The target is a DUF4174 domain-containing protein from Kordia, with this sequence: MRILCFLIAIVSAMTLQAQDFQNHQWKHRIIIVKGNDAERSSFLVQFHPTKQKELKERKIVIYAVGRTTTLINHADGENPIMFPDVKLPQKYAEMLEEDAVFEILLIGLDGGVKMRKTSTVTPQELYDKIDSMPMRRSELRKNE

Our starting binder is this nanobody: EVQLVESGGGLVQAGGSLRLSCVASGITIEDRALAWYRQPPGNERDWVATIYKTQKFYADSVKGRFTVSRDNAKNTLYLQMNSLEPEDTATYYCWDIAGGIWGQGTLVTVSS

The predicted pose of the binder on its target:
Amino acid sequence: MRILCFLIAIVSAMTLQAQDFQNHQWKHRIIIVKGNDAERSSFLVQFHPTKQKELKERKIVIYAVGRTTTLINHADGENPIMFPDVKLPQKYAEMLEEDAVFEILLIGLDGGVKMRKTSTVTPQELYDKIDSMPMRRSELRKNE
Amino acid sequence: EVQLVESGGGLVQAGGSLRLSCVASGITIEDRALAWYRQPPGNERDWVATIYKTQKFYADSVKGRFTVSRDNAKNTLYLQMNSLEPEDTATYYCWDIAGGIWGQGTLVTVSS
């Protein structure tokens, strides 16, 4: 009981810091890119805002993880919404390989890891993976 | 201690031009993806332009009127703004996409 009360207090404090903009399950698909500045820049430029419609319709948000963490929300507006210097939620931090220098994760609406790479990927590779998922196929039928 | 310092804003008549600068320290901009954003009064920040190596990207609302560029020797990012319209009135910020630091912003006011 004492350990459980401690864990509840810790979780409560973390959820107070994880504002509504970090509540992703059943709302957003998450891309995490971890790497040095050059690796993150090279990856992120592929998702430039001229492609906002493609990112928005797939409900994509991106965590760019380096010395600090930035959240880029492509899902909830006509333009990307950027949240600098945020904390990567612990549950996503635990999904990253401890030894990997560069890593990309794709996390689905259900919160599960759908793709893991230690080398860069193209937007089309990520879109093809997302578009193959049952929840995405259901979304596409509704929009027709 | 990364710093981005914007300058060059001011009051300009519609149809006029301004050149904004963003001087970086604590990073070397040569291999960085860098962007300009703007925040109109009472609104959220909107993307304007991005530069990465030789690639340049523009929002539809500024395409053909604005040009992003950089001078690696001066560690400086530029935004040349031509044919300014009142809708371009905003505080302009530079942004290091990978590093997550904003500058203080520089105000551009376009009057009719």
């Amino acid at each position: 009981m004492r350990i459980l009360c401690f864990l509840i207090a810790i979780v409560s404090a973390m959820t107070l810091q994880a504002q509504d903009f970090q509540n992703h399950q059943w709302k957003h698909r998450i891309i995490i890119v971890k790497g040095n500045d050059a690796e993150r820049s090279s990856f992120l430029v592929q998702f430039h805002p001229t492609k906002q419609k493609e990112l928005k319709e797939r409900k994509i948000v991106i965590y760019a993880v380096g010395r600090t963490t930035t959240l880029i929300n492509h899902a909830d507006g006509e333009n990307p919404i950027m949240f600098p210097d945020v904390k990567l939620p612990q549950k996503y931090a635990e999904m990253l390989e401890e030894d990997a220098v560069f890593e990309i994760l794709l996390i689905g609406l259900d919160g599960g890891v759908k793709m893991r790479k230690t080398s860069t990927v193209t937007p089309q590779e990520l879109y093809d993976k997302i578009d193959s998922m049952p929840m995405r196929r259901s979304e596409l039928r509704k929009n027709e | 201690e990364v710093q981005l310092v914007e300058s060059g804003g001011g009051l300009v008549q519609a149809g006029g031009s301004l050149r904004l600068s963003c001087v970086a320290s604590g990073i070397t901009i040569e291999d960085r993806a860098l962007a300009w954003y703007r925040q109109p009064p009472g609104n959220e920040r909107d993307w304007v332009a991005t530069i990465y190596k030789t690639q340049k990207f523009y929002a539809d609302s500024v395409k053909g009127r604005f040009t992003v560029s950089r001078d690696n020797a001066k560690n400086t990012l530029y935004l040349q703004m031509n044919s300014l319209e009142p809708e371009d009135t905003a505080t302009y910020y530079c942004w290091d996409i990978a590093g997550g630091i904003w500058g203080q912003g520089t105000l551009v006011t376009v009057s009719s």

Every structure and every verdict on binding here comes from prediction, not measurement.

We begin with G100I, counting residues straight along each chain rather than by an antibody scheme. The binder's Gly100, in CDR3, only grazes the target's Thr70 and Pro84. When introduced into this binder, G100I is predicted to impair binding. The mutant has no reliable pose on the target, perhaps because the loop needs glycine's flexibility or lacks room for a branched side chain. The starting design remains our baseline, the best design so far, on which each mutant is built.

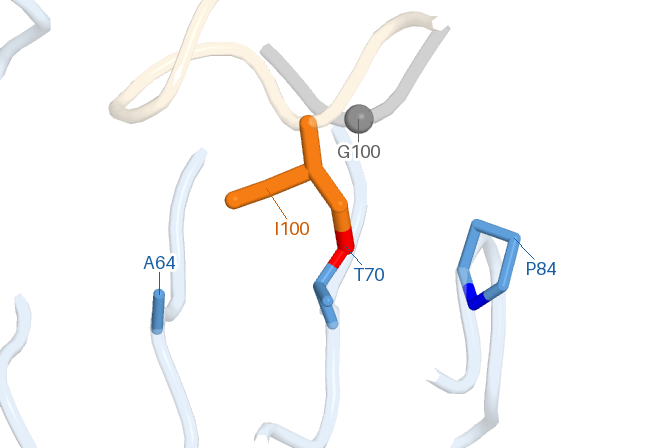
G100I near the target's Thr70 and Pro84, with the old residue gray, the new one orange and target residues blue. In every panel, a dashed line is a polar contact in that particular model; some don't hold up in repeat predictions, and the text doesn't count them.

Now take R32Q. Arg32, in the binder's CDR1, lies against the target's Asp37 and forms a salt bridge with it. If R32Q is introduced, binding is expected to stay about the same. The neutral glutamine only brushes the target's Asp37 and Ser41, so the salt bridge seems to bring little net benefit. We keep the baseline.

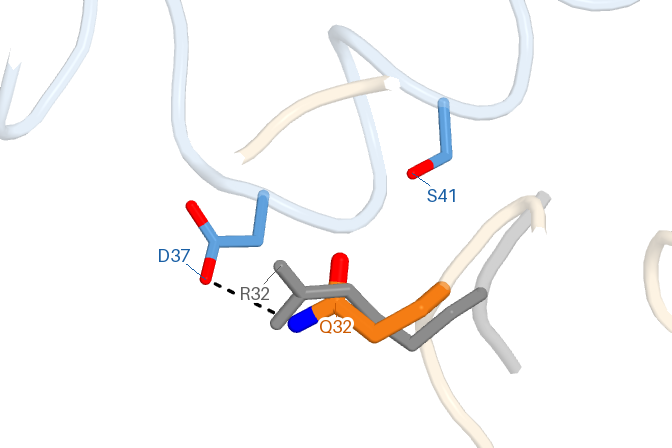
R32Q beside the target's Asp37 and Ser41.

In CDR2 we have Y52P. The binder's Tyr52 rests on Ser41, Ser42 and Val45, in a helical part of the target. By prediction, Y52P likely disfavors complex formation, and strongly. No convincing docked arrangement emerges. Proline removes the broad aromatic surface and also constrains the backbone, and either could be responsible. Tyr52 stays.

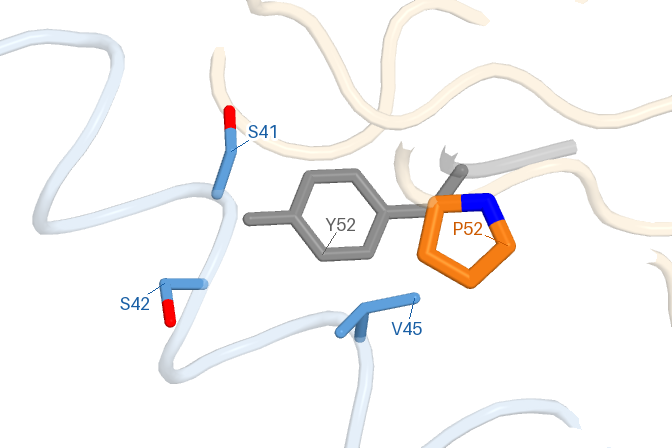
Y52P with the target's Ser41, Ser42 and Val45.

The next mutant pairs A33R with I97L. The binder's Ala33, in CDR1, sits against the target's Ser41, while Ile97, in CDR3, meets the target's Leu44. Should both be adopted, the target is predicted to be held far more weakly. The binder cannot be placed with confidence. A long, charged arginine may not fit where a methyl group sat, but we cannot separate its effect from the leucine's. Neither is kept.

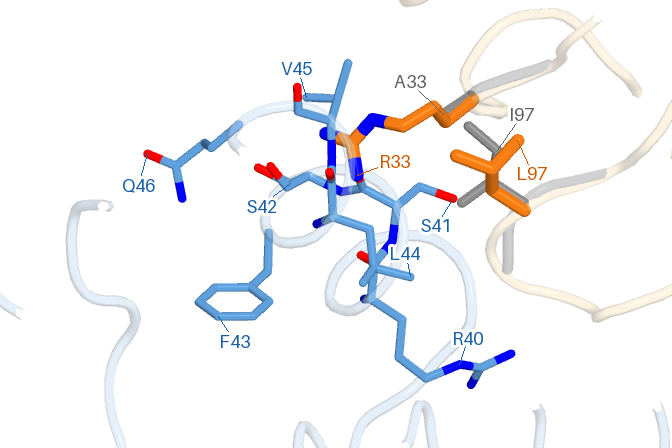
A33R and I97L overlaid on the baseline's pose, near the target's Ser41 and Leu44.

Consider E30R together with A98G. The binder's Glu30, in CDR1, makes no lasting contact with the target. Its Ala98, in CDR3, touches the target's Asp37, Arg40 and Ser41, with a backbone hydrogen bond to Arg40. Introduced into this binder, the pair improves predicted binding.

Arg30 makes no lasting contact either, but the Gly98 backbone bonds to both Arg40 and Ser41. Nearby, the backbone bond to the target's Thr68 passes from the binder's Gly99 to Gly100, and the binder's Trp95 trades the target's Pro84 for Ile72. Losing the methyl group may let CDR3 settle more snugly, even though the binder's Asp96 now lies near the target's like-charged Asp37. We cannot credit either mutation alone, and both enter the baseline.

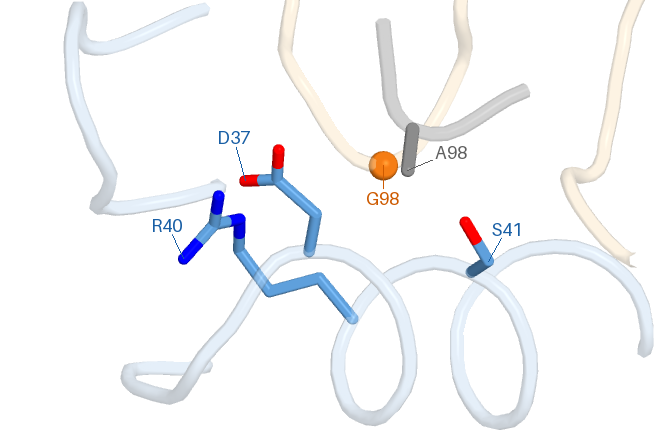
A98G among the target's Asp37, Arg40 and Ser41.

One residue along comes G99Y. The binder's Gly99 lightly touches the target's Asp37, Arg40 and Thr68. If tyrosine goes in here, binding is expected to weaken sharply. There is no dependable pose to inspect, but a large ring plausibly crowds the target or distorts the loop. We retain Gly99.

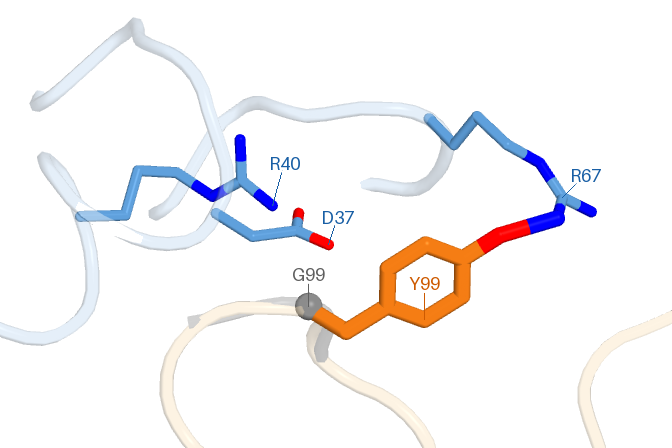
G99Y near the target's Asp37, Arg40 and Arg67.

What about G98F? The binder's Gly98 offers its backbone to the target's Arg40 and Ser41. G98F likely works heavily against complex formation, according to the prediction. The mutant finds no well-defined position, and my inference is that a backbone this close to the helix leaves no space for a phenyl ring. Gly98 remains.

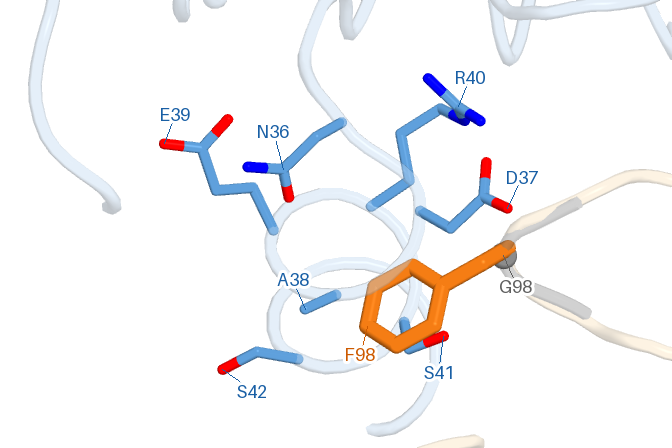
G98F overlaid on the baseline's pose, with the target's Asp37, Arg40 and Ser41.

We return to CDR1 for A33P, where the binder's alanine contacts the target's Ser41. Should A33P be adopted, the target is expected to be held more weakly. Proline reaches both Ser41 and Val45 on the target, but the binder's framework residue Trp47 loses contact with the target's Thr50. The rigid ring may shift how the binder sits, so that a local gain carries a cost elsewhere. The baseline is unchanged.

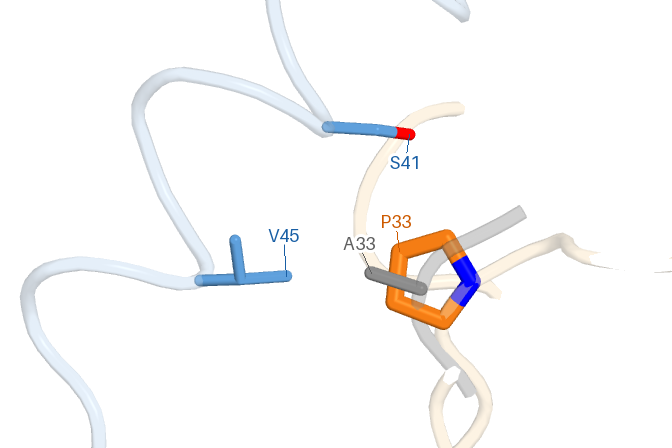
A33P beside the target's Ser41 and Val45.

Next is Y52G. In the current baseline, the binder's Tyr52 leans on the target's Val45. Once introduced, this mutation impairs predicted binding. Glycine scarcely reaches Val45, and the binder's Gly98 loses its bond to the target's Ser41. Taken with the proline mutant, this suggests that the ring itself helps seat the binder on the helix. We keep the tyrosine.

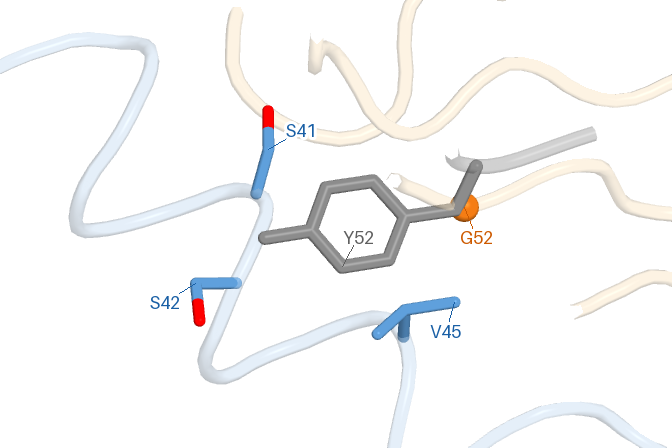
Y52G with the target's Ser41, Ser42 and Val45.

Now F57Y comes with I97G. The binder's Phe57, in CDR2, contacts the target's His48, and its Ile97 contacts the target's Leu44. If both mutations are made, modelled binding becomes much weaker, and no trustworthy pose remains. Stripping away the hydrophobic partner of Leu44 is a plausible cause, although the added hydroxyl at position 57 could also contribute. Both are dropped.

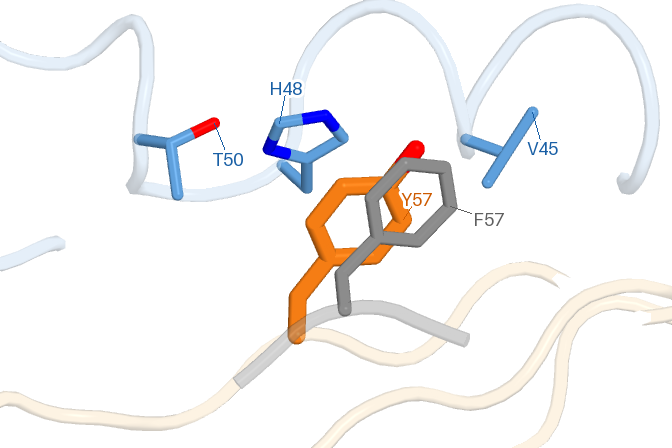
F57Y near the target's Val45, His48 and Thr50.

With A33I, we again replace the binder's methyl group next to the target's Ser41. The prediction is that A33I likely disfavors complex formation by a wide margin. The binder has no clear placement. Isoleucine branches close to the backbone and is probably too bulky for this spot, so Ala33 stays.

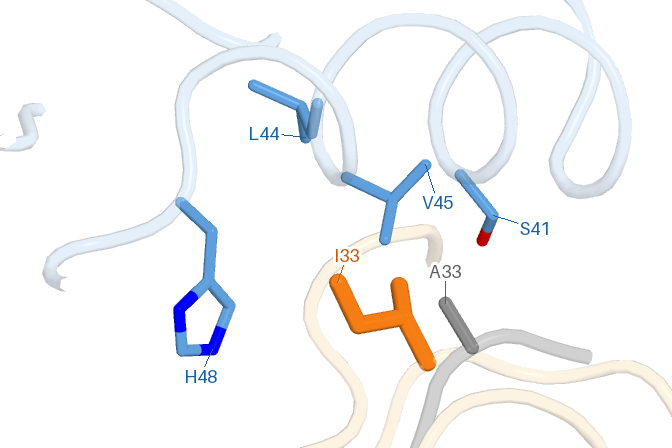
A33I with the target's Ser41, Leu44 and Val45.

Another mutant combines T50S and I97Y. The binder's own Thr50, in CDR2, just skims the target's Val45, while Ile97 lies against the target's Leu44. Should these be adopted, the predicted hold on the target will loosen. Ser50 has no consistent contact. Tyr97 covers both Leu44 and Val45, but the binder's Gly100 loses its backbone bond to the target's Thr68. The ring may nudge CDR3 out of place, though the serine's share is unknown. Neither goes forward.

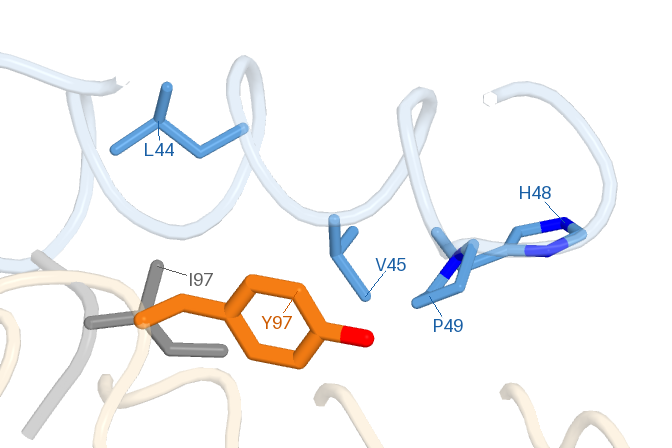
I97Y near the target's Leu44, Val45 and His48.

Then there is I97M on its own, changing that same partner of the target's Leu44. When introduced into this binder, I97M improves computed binding. Methionine still rests on Leu44, and the target's Ser41 now bonds to the backbone of the binder's Ala33 instead of Gly98. A flexible, unbranched side chain may preserve the hydrophobic contact while letting the neighboring loops adjust. Met97 joins the baseline.

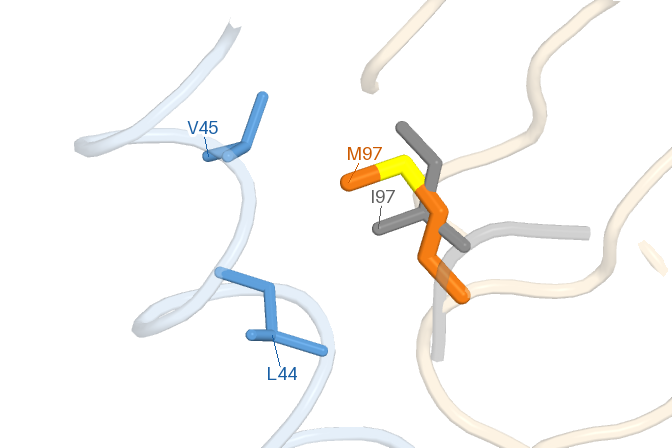
I97M beside the target's Leu44 and Val45.

Look now at A33S. The binder's Ala33 both touches the target's Ser41 and bonds to it through the backbone. If A33S is introduced, binding is predicted to weaken. Yet serine keeps those contacts and adds hydrogen bonds to the side chain and backbone of Ser41, so the contacts do not explain the result. One possibility is that taking a hydroxyl out of water costs more than these bonds repay. We stay with alanine.

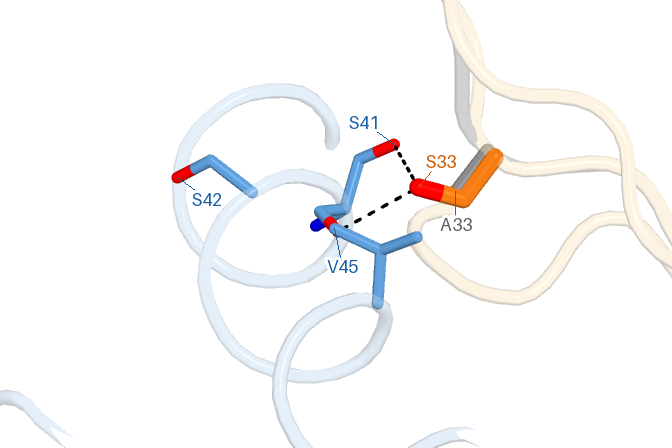
A33S with the target's Ser41, Ser42 and Val45.

Next door is R32N. The binder's Arg32 lies against the target's Asp37 in a salt bridge, and is also near the target's positively charged Arg67. R32N likely favors complex formation, the prediction tells us. Asparagine only grazes the target's Asp37, Ala38 and Ser41. Elsewhere in the binder, Ile27 gains a contact with Arg67 and Gly98 regains its bond to Ser41, while Gly99 loses a backbone-to-backbone bond with Arg67.

Relief of charge repulsion may help. However, glutamine also removes the charge and makes little difference in the starting design, so asparagine's shorter reach or the changed surroundings probably matter too. Asn32 is carried forward.

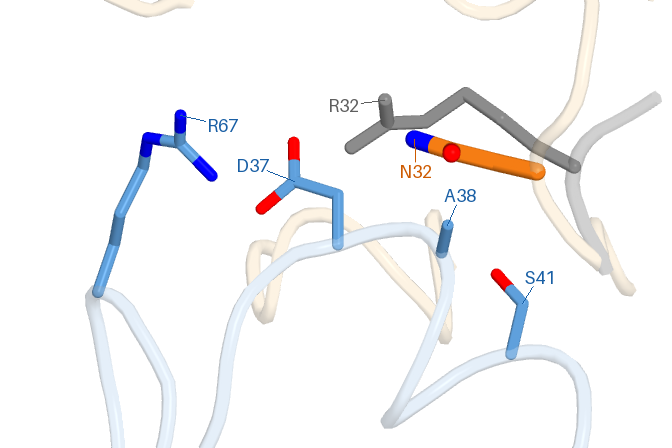
R32N among the target's Asp37, Ala38, Ser41 and Arg67.

The best design overall therefore carries E30R, R32N, I97M and A98G. It is predicted to bind far better than the starting nanobody, with a confidently modelled interface. Here is its sequence: EVQLVESGGGLVQAGGSLRLSCVASGITIRDNALAWYRQPPGNERDWVATIYKTQKFYADSVKGRFTVSRDNAKNTLYLQMNSLEPEDTATYYCWDMGGGIWGQGTLVTVSS

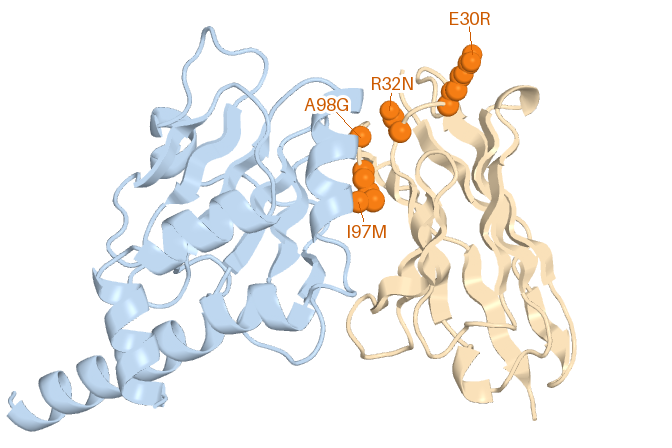
The whole final complex, with the target pale blue, the binder pale orange and the side chains that differ from the start as orange spheres.

So what does this target want? The predictions favor a close approach to its helical surface through small binder residues. Alanine suits position 33, against the target's Ser41, and glycines at 98 through 100 offer backbone hydrogen bonds to the target's Arg40, Ser41, Arg67 and Thr68. Around them, the predictions favor a flexible, hydrophobic methionine at 97 for the target's Leu44, an aromatic tyrosine at 52 for its Ser42 and Val45, and a short, neutral asparagine at 32.

Other binder residues complete the modelled interface, though none is tested alone. Val2 and Ile27 meet the target's Arg67, Trp47 and Phe57 cover its loop from His48 to Thr50, and Tyr37, Arg45, Trp95 and Trp102 gather around its Met82.

The predictions argue against bulk in the glycine stretch, against even a modestly larger residue at 33, and against removing the ring at 52. They also caution us that an extra hydrogen bond or salt bridge need not help, since the fit of the whole loop appears to matter more.